# A nanobody against an RNA-binding S4 domain-containing protein

The surface covered by this nanobody took in one side of a helix, neighbouring loop and strand residues, and part of the N-terminal tail of the target, an RNA-binding S4 domain-containing protein from Verrucomicrobiota.

Target sequence: MANPNASSEPREVAVREVPIELCQFIKFGGLAESGGAAKQLVAEGGVLLNGALETRKRKQLVAGDRVTIAGQTIVVKVG

Starting nanobody (VHH, 123 residues): QVQLQESGGGLVQAGGSLRLSCAASGRTDGLIAMGWFRQAPGKEREFVTAIMWRSGSTNYADSVKGRFTISRDNAKNTAYLQMNSLKPEDTAVYYCAGENRNRDNPNERDTYWGQGTQVTVSS

Each step made one or two replacements in the incumbent, the best design up to that point. Every structure and outcome here reflects a computed view of the interface, and none was measured in a lab. Residues are numbered sequentially along each chain, not by an antibody scheme.

## CDR2 and CDR3 contacts

Step 1 made the replacement S55D in CDR2, where Ser55 rested against target Gln40 and hydrogen-bonded to target Glu44, both on the helix. The variant was predicted to engage the target far less strongly than the incumbent did. It had no reliable pose. Aspartate probably suited the site poorly because it removed a hydrogen-bond donor and put a negative charge beside the glutamate.

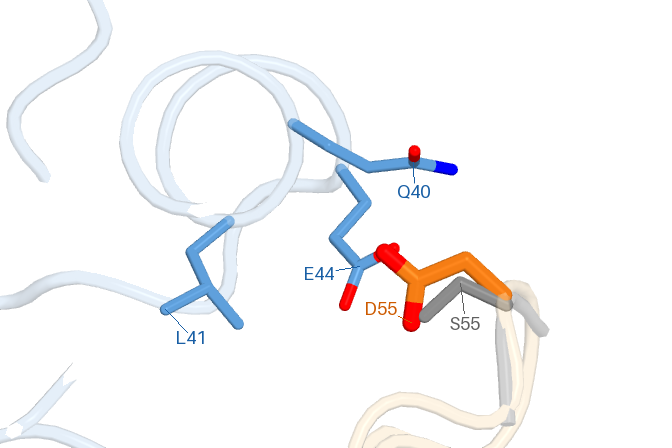
S55D is laid onto the earlier pose, with the old side chain in gray, the new one in orange, and target Gln40, Leu41 and Glu44 in blue. Dashes in these pictures mark polar contacts in a single prediction; only those that persist from model to model count as bonds in the text.

Step 2 tried S55D/T111N, changing the same serine together with CDR3 Thr111, which hydrogen-bonded to the backbone of target Ala2. The pair greatly weakened the modelled interaction, and the binder could not be placed with confidence. S55D had done as much alone, so all that could be said of Asn111 was that it offered no rescue.

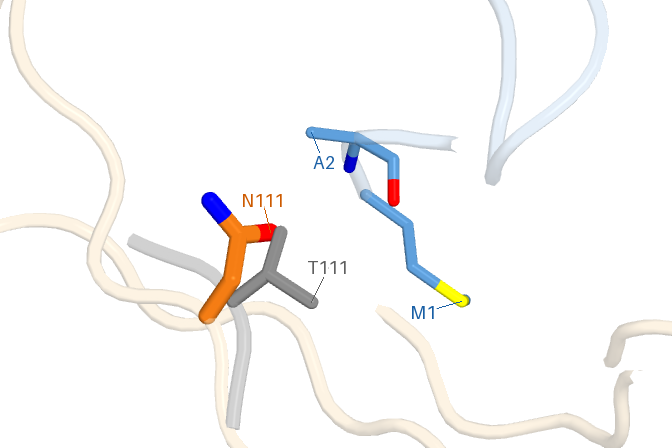
T111N is laid onto the earlier pose beside target Met1 and Ala2.

Step 3 was M52I/N107M. CDR2 Met52 lay against target Leu41 and Glu44, and CDR3 Asn107 against target Leu53. Predicted binding was much weaker than the incumbent's, with no dependable structure to inspect. A shorter, branched isoleucine may have failed to follow the helix surface as flexible methionine did, but the two replacements were not tested apart.

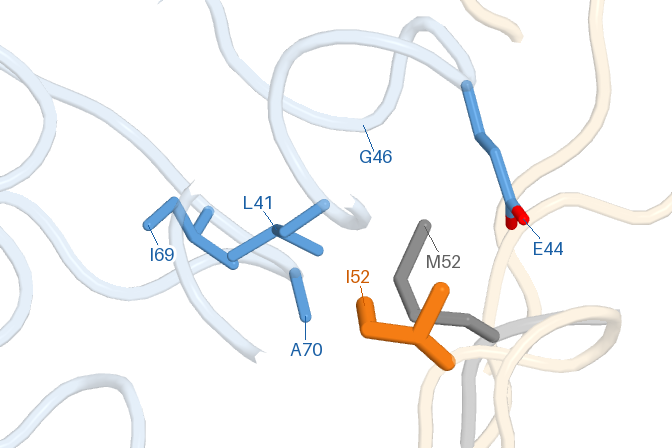
M52I is shown with target Leu41, Glu44, Gly46, Ile69 and Ala70.

Step 4 introduced M34F/R109K. CDR1 Met34 only grazed target Met1, while CDR3 Arg109 hydrogen-bonded to the backbone of target Gly45 and leaned on target Leu48. This binder was expected to be far looser than the incumbent, and its position was uncertain. Lysine kept the charge but lacked arginine's reach and flat guanidinium group, and phenylalanine may have crowded a position that usually faces the nanobody core. Either could have been responsible.

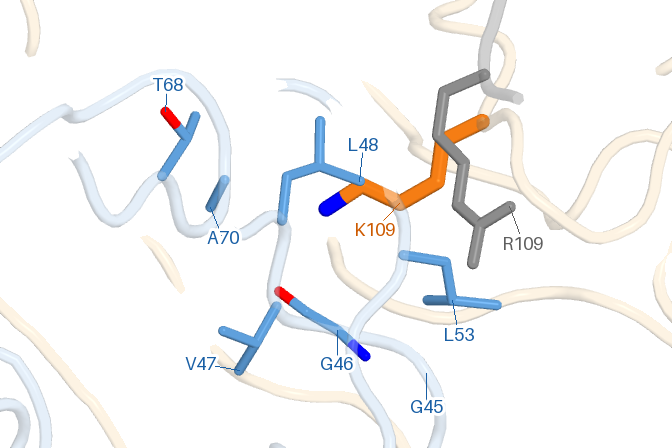
R109K is shown among target residues including Gly45, Leu48 and Leu53.

Step 5 combined two CDR2 replacements, S55T/N59L. Ser55 contacted target Gln40 and Glu44, and Asn59 both touched target Leu31 and hydrogen-bonded to its backbone. Together they rendered the binder less potent in the prediction. Thr55 stayed against target Gln40 but lost the bond to Glu44, while Leu59 met target Leu31 and Ile69 without a hydrogen bond. Binder Met52 traded target Glu44 for Ile69, and binder Phe37 left target Gly71. Binder Arg101 gained a bond to the backbone of target Glu44, and binder Arg109 settled against target Gly45. The new contacts apparently did not make up for those lost.

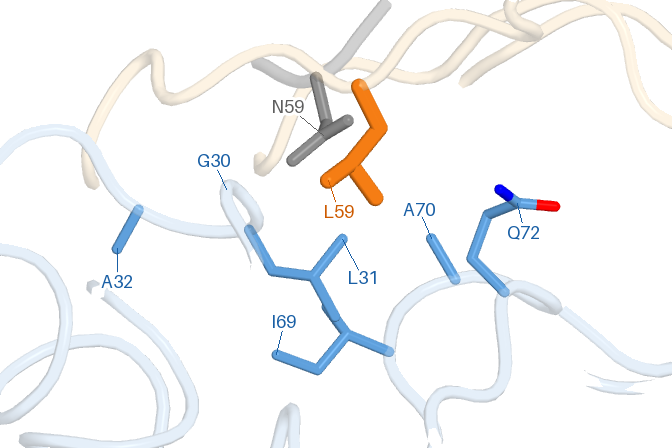
N59L is shown with nearby target residues including Leu31, Ile69 and Gln72.

Step 6 tested R109Y alone, replacing the arginine that reached target Gly45 and Leu48. The variant was computed to engage the target much less strongly than the incumbent did, and no trustworthy pose emerged. A rigid, neutral ring probably could not copy the way arginine lay along a leucine while donating a hydrogen bond to the backbone.

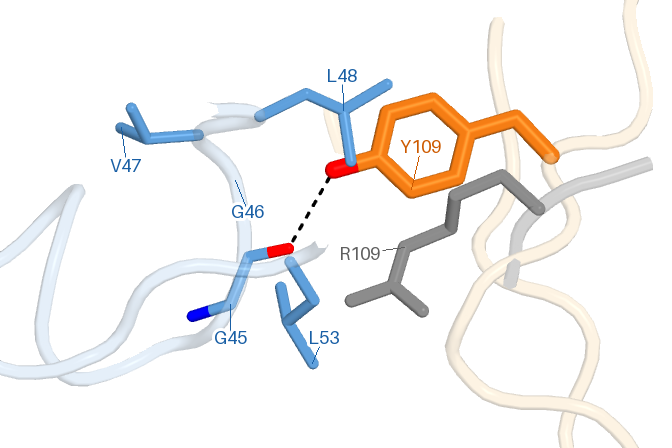
R109Y is shown with target Gly45 through Leu48 and Leu53.

## CDR1 and the base of CDR3

Step 7 made I32M in CDR1, where Ile32 had only slight contact with target Glu44, Gly45 and Gly46. The replacement sharply weakened the predicted interaction and left the binding mode unresolved. Such light contacts did not explain so large a loss, although the branched side chain may have helped to shape the loop.

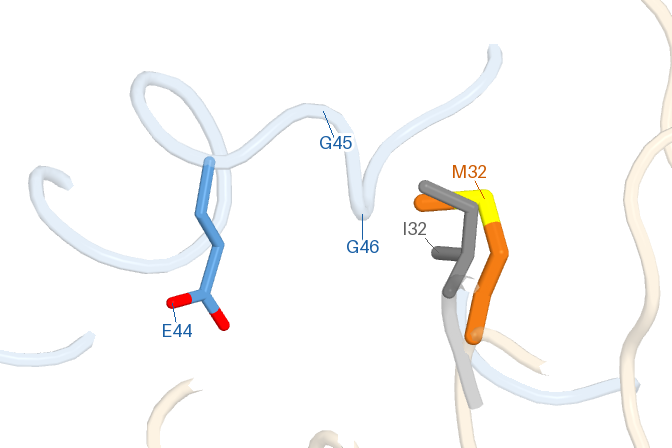
I32M is shown next to target Glu44, Gly45 and Gly46.

Step 8 was T111A, at the CDR3 threonine bonded to the backbone of target Ala2. Modelled binding fell far below the incumbent's, without a credible placement. Alanine removed both the hydroxyl and the branching, so the cause could have been the lost bond or poorer support for CDR3.

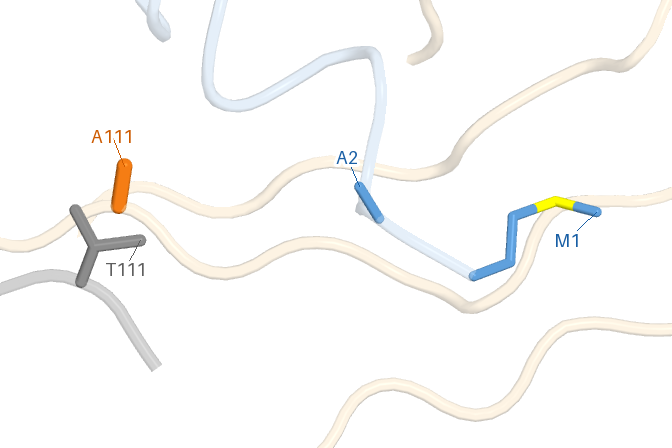
T111A is shown next to target Met1 and Ala2.

Step 9 tried A97K/T111L at two CDR3 positions facing the target's tail, Ala97 against Met1 and Thr111 bonded to Ala2. The binder was predicted to be looser than the incumbent. Its pose shifted, leaving Lys97 brushing target Ala70 and Gly71 and Leu111 with no consistent partner. The loss of both tail contacts was a plausible cause. The starting design remained the incumbent.

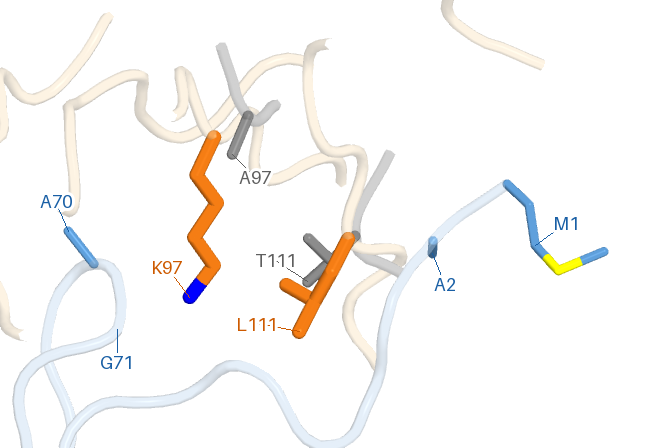
A97K/T111L is shown with target Met1, Ala2, Ala70 and Gly71.

Step 10 introduced G35I/S55G. CDR1 Gly35 hardly reached target Met1, while Ser55 held its contacts with target Gln40 and Glu44. The pair made the binder more potent in the prediction, and this variant became the incumbent. In a shifted pose, Ile35 sat against target Ala70 and Gly71, binder Thr111 met target Ala6, and Gly55 only skimmed target Glu44. Binder Asn59 lost its bond to target Leu31, and the binder's own framework Glu44 came near the like charge of target Glu9. Isoleucine probably filled space over two small target residues well enough to outweigh these costs, though G35I was not tested alone.

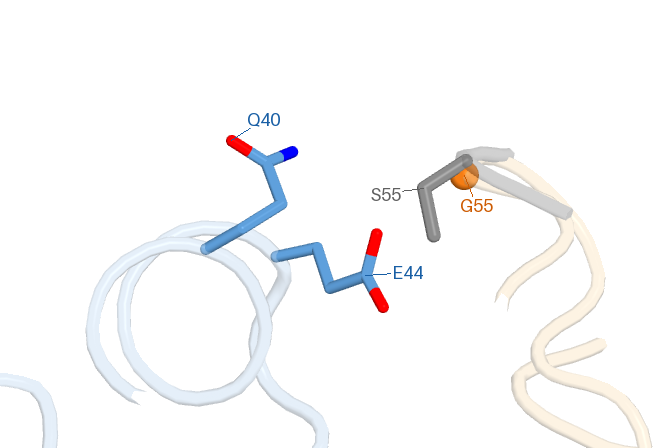
S55G is shown with target Gln40 and Glu44.

Step 11 made I35L, exchanging the isoleucine on target Ala70 and Gly71 for its isomer. The variant was predicted to engage the target far less strongly than the incumbent did, and it yielded no reliable complex. Since the two side chains share size and hydrophobicity, shape seemed to matter: isoleucine branches next to the backbone, leucine one carbon farther out.

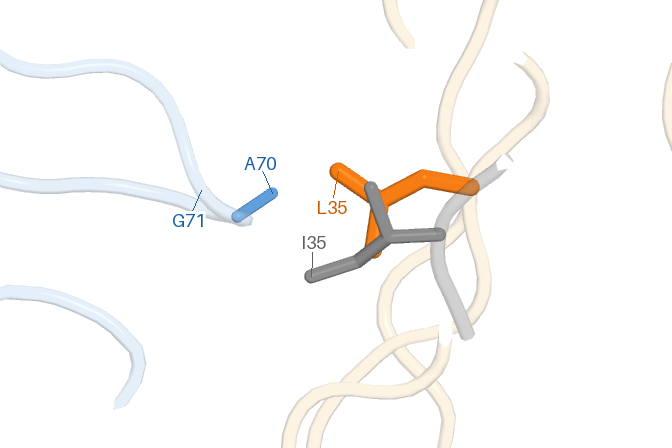
I35L is shown beside target Ala70 and Gly71.

## The target helix and its surroundings

Step 12 was G55S/D104R. Gly55 had minimal contact with target Glu44, and CDR3 Asp104 had no persistent target contact. The pair strengthened the modelled interaction, and both replacements were carried forward alongside Ile35. Ser55 again hydrogen-bonded to target Glu44, binder Asn59 came to rest on target Leu31, and binder Thr111 left target Ala6. The restored bond was the most visible explanation. Arg104 found no steady partner, but an effect of its charge or of loop shape could not be excluded.

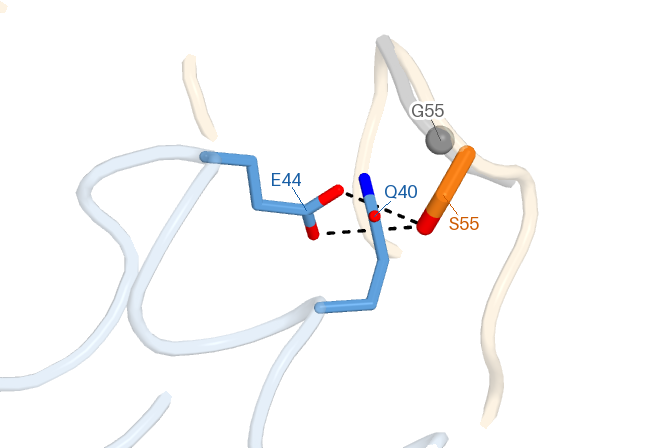
G55S is shown with target Gln40 and Glu44.

Step 13 tried M52R/P106S. Met52 lay across target Leu41 and Glu44, and CDR3 Pro106 lightly touched target Leu53. Computed binding was greatly weakened relative to the incumbent, with no convincing pose and so no evidence of a salt bridge to target Glu44. A charge over the target's Leu41 may have been costly, or losing proline may have loosened CDR3.

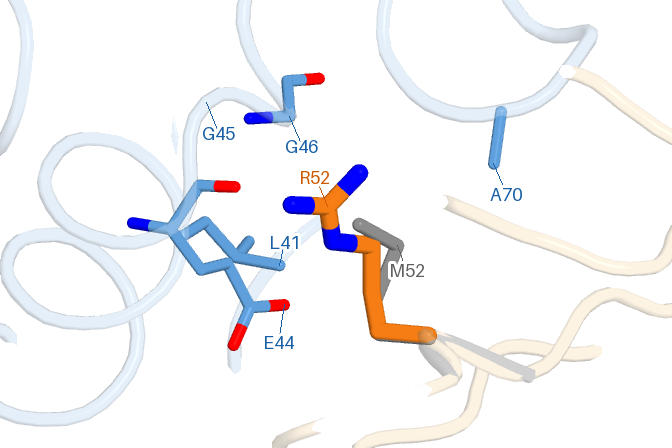
M52R is laid onto the earlier pose near target Leu41, Glu44, Gly45, Gly46 and Ala70.

Step 14 introduced I32D/T111R. Ile32 skirted target Glu44, Gly45 and Gly46, and Thr111 by then rested on target Pro4. This binder was expected to be much looser than the incumbent. Asp32 made no lasting contact, and Arg111 only grazed target Ala6, Ala70 and Gly71. Binder Asn107 gained contact with target Ala52 and a bond to the backbone of target Leu53, but binder Met52 and Ser55 both lost their hold on target Glu44. Repulsion between Asp32 and that glutamate would fit, although Arg111 may have contributed.

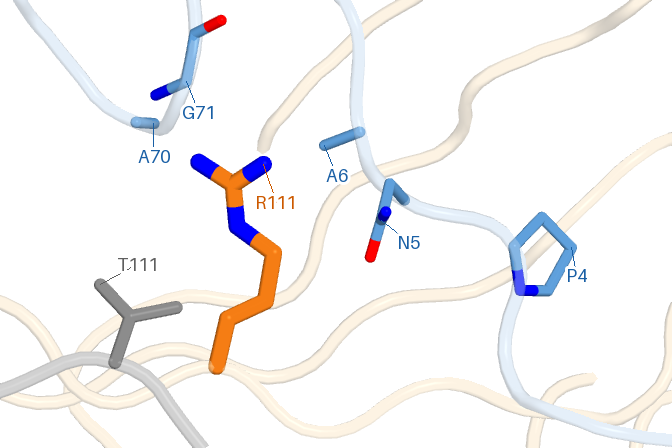
T111R is shown with target Pro4, Asn5, Ala6, Ala70 and Gly71.

Step 15 was S55Q/E99V. Ser55 was bonded to target Glu44, and CDR3 Glu99 just reached target Ala70. The pair left the binder far less potent in the prediction, and its placement was in doubt. Glutamine can donate a hydrogen bond but may have been too long for the gap that serine spanned. Its effect could not be separated from that of Val99.

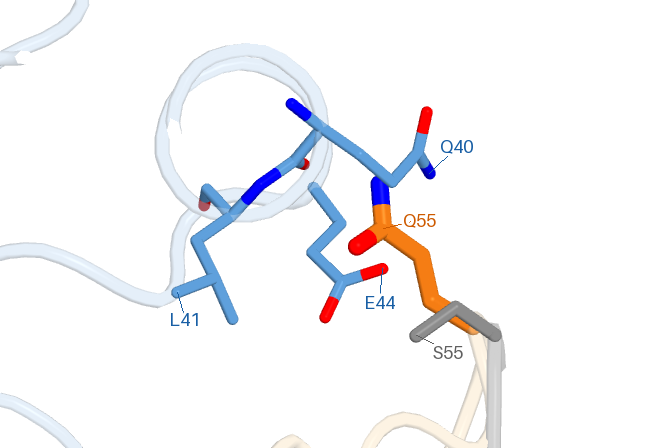
S55Q is laid onto the earlier pose beside target Gln40, Leu41 and Glu44.

Step 16 made N59F in CDR2. In the incumbent, Asn59 touched target Leu31 and hydrogen-bonded to target Gln72 and the backbone of target Gly30. The variant was predicted to engage the target more strongly than the incumbent did, and it was kept. Phe59 nestled against target Leu31, Leu41, Ile69 and Ala70, while binder Asn107 lost its packing against target Leu53. Covering this hydrophobic patch probably repaid the lost hydrogen bonds. Leucine in step 5 had reached less of the patch, though in an earlier design and together with S55T.

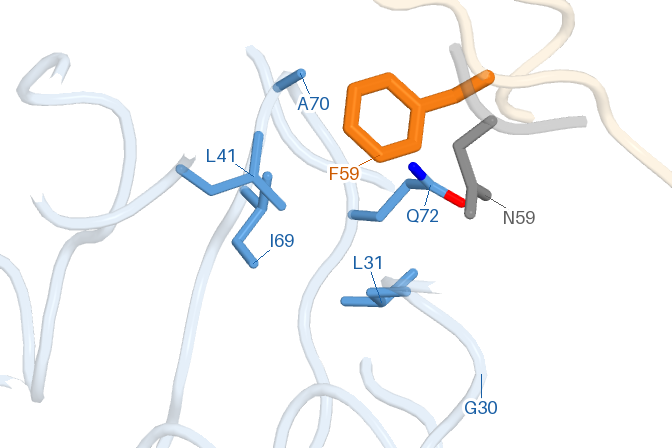
N59F is shown with target Gly30, Leu31, Leu41, Ile69, Ala70 and Gln72.

## The whole interface

The best design overall was the step 16 variant, which differed from the start by G35I/N59F/D104R. It was predicted to bind far better than the starting nanobody, and its interface was modelled with confidence.

Final sequence: QVQLQESGGGLVQAGGSLRLSCAASGRTDGLIAMIWFRQAPGKEREFVTAIMWRSGSTFYADSVKGRFTISRDNAKNTAYLQMNSLKPEDTAVYYCAGENRNRRNPNERDTYWGQGTQVTVSS

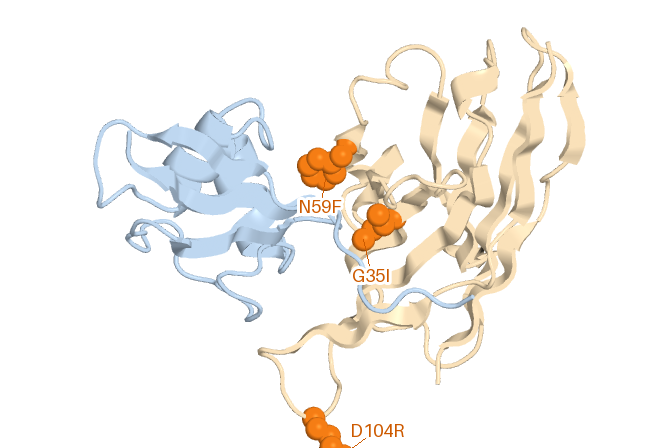
The final complex is shown with the target in pale blue, the binder in pale orange, and the G35I/N59F/D104R side chains as orange spheres.

The predictions favored well-fitted hydrophobic side chains at two binder positions: phenylalanine at 59, over the patch formed by target Leu31, Leu41, Ile69 and Ala70, and isoleucine at 35, against target Ala70. Along the helix they favored serine at 55, a small hydrogen-bond donor for target Glu44, and keeping methionine at 52, although that residue was only ever replaced as part of a pair. In CDR3 they favored arginine at 109, bonded to the backbone of target Gly45 and lying on target Leu48 and Leu53. Binder Asn107 added a backbone-to-backbone bond with target Leu53, and framework Phe37 and Phe47 met target Ser7 and Gln72, respectively. The contribution of binder Arg104 stayed unclear.

The predictions argued against acidic residues near target Glu44, most clearly at binder position 55, and against tyrosine at 109 or alanine at 111. They also disfavored the seemingly mild I32M and I35L, which suggested that side-chain shape mattered at those positions as well as hydrophobicity.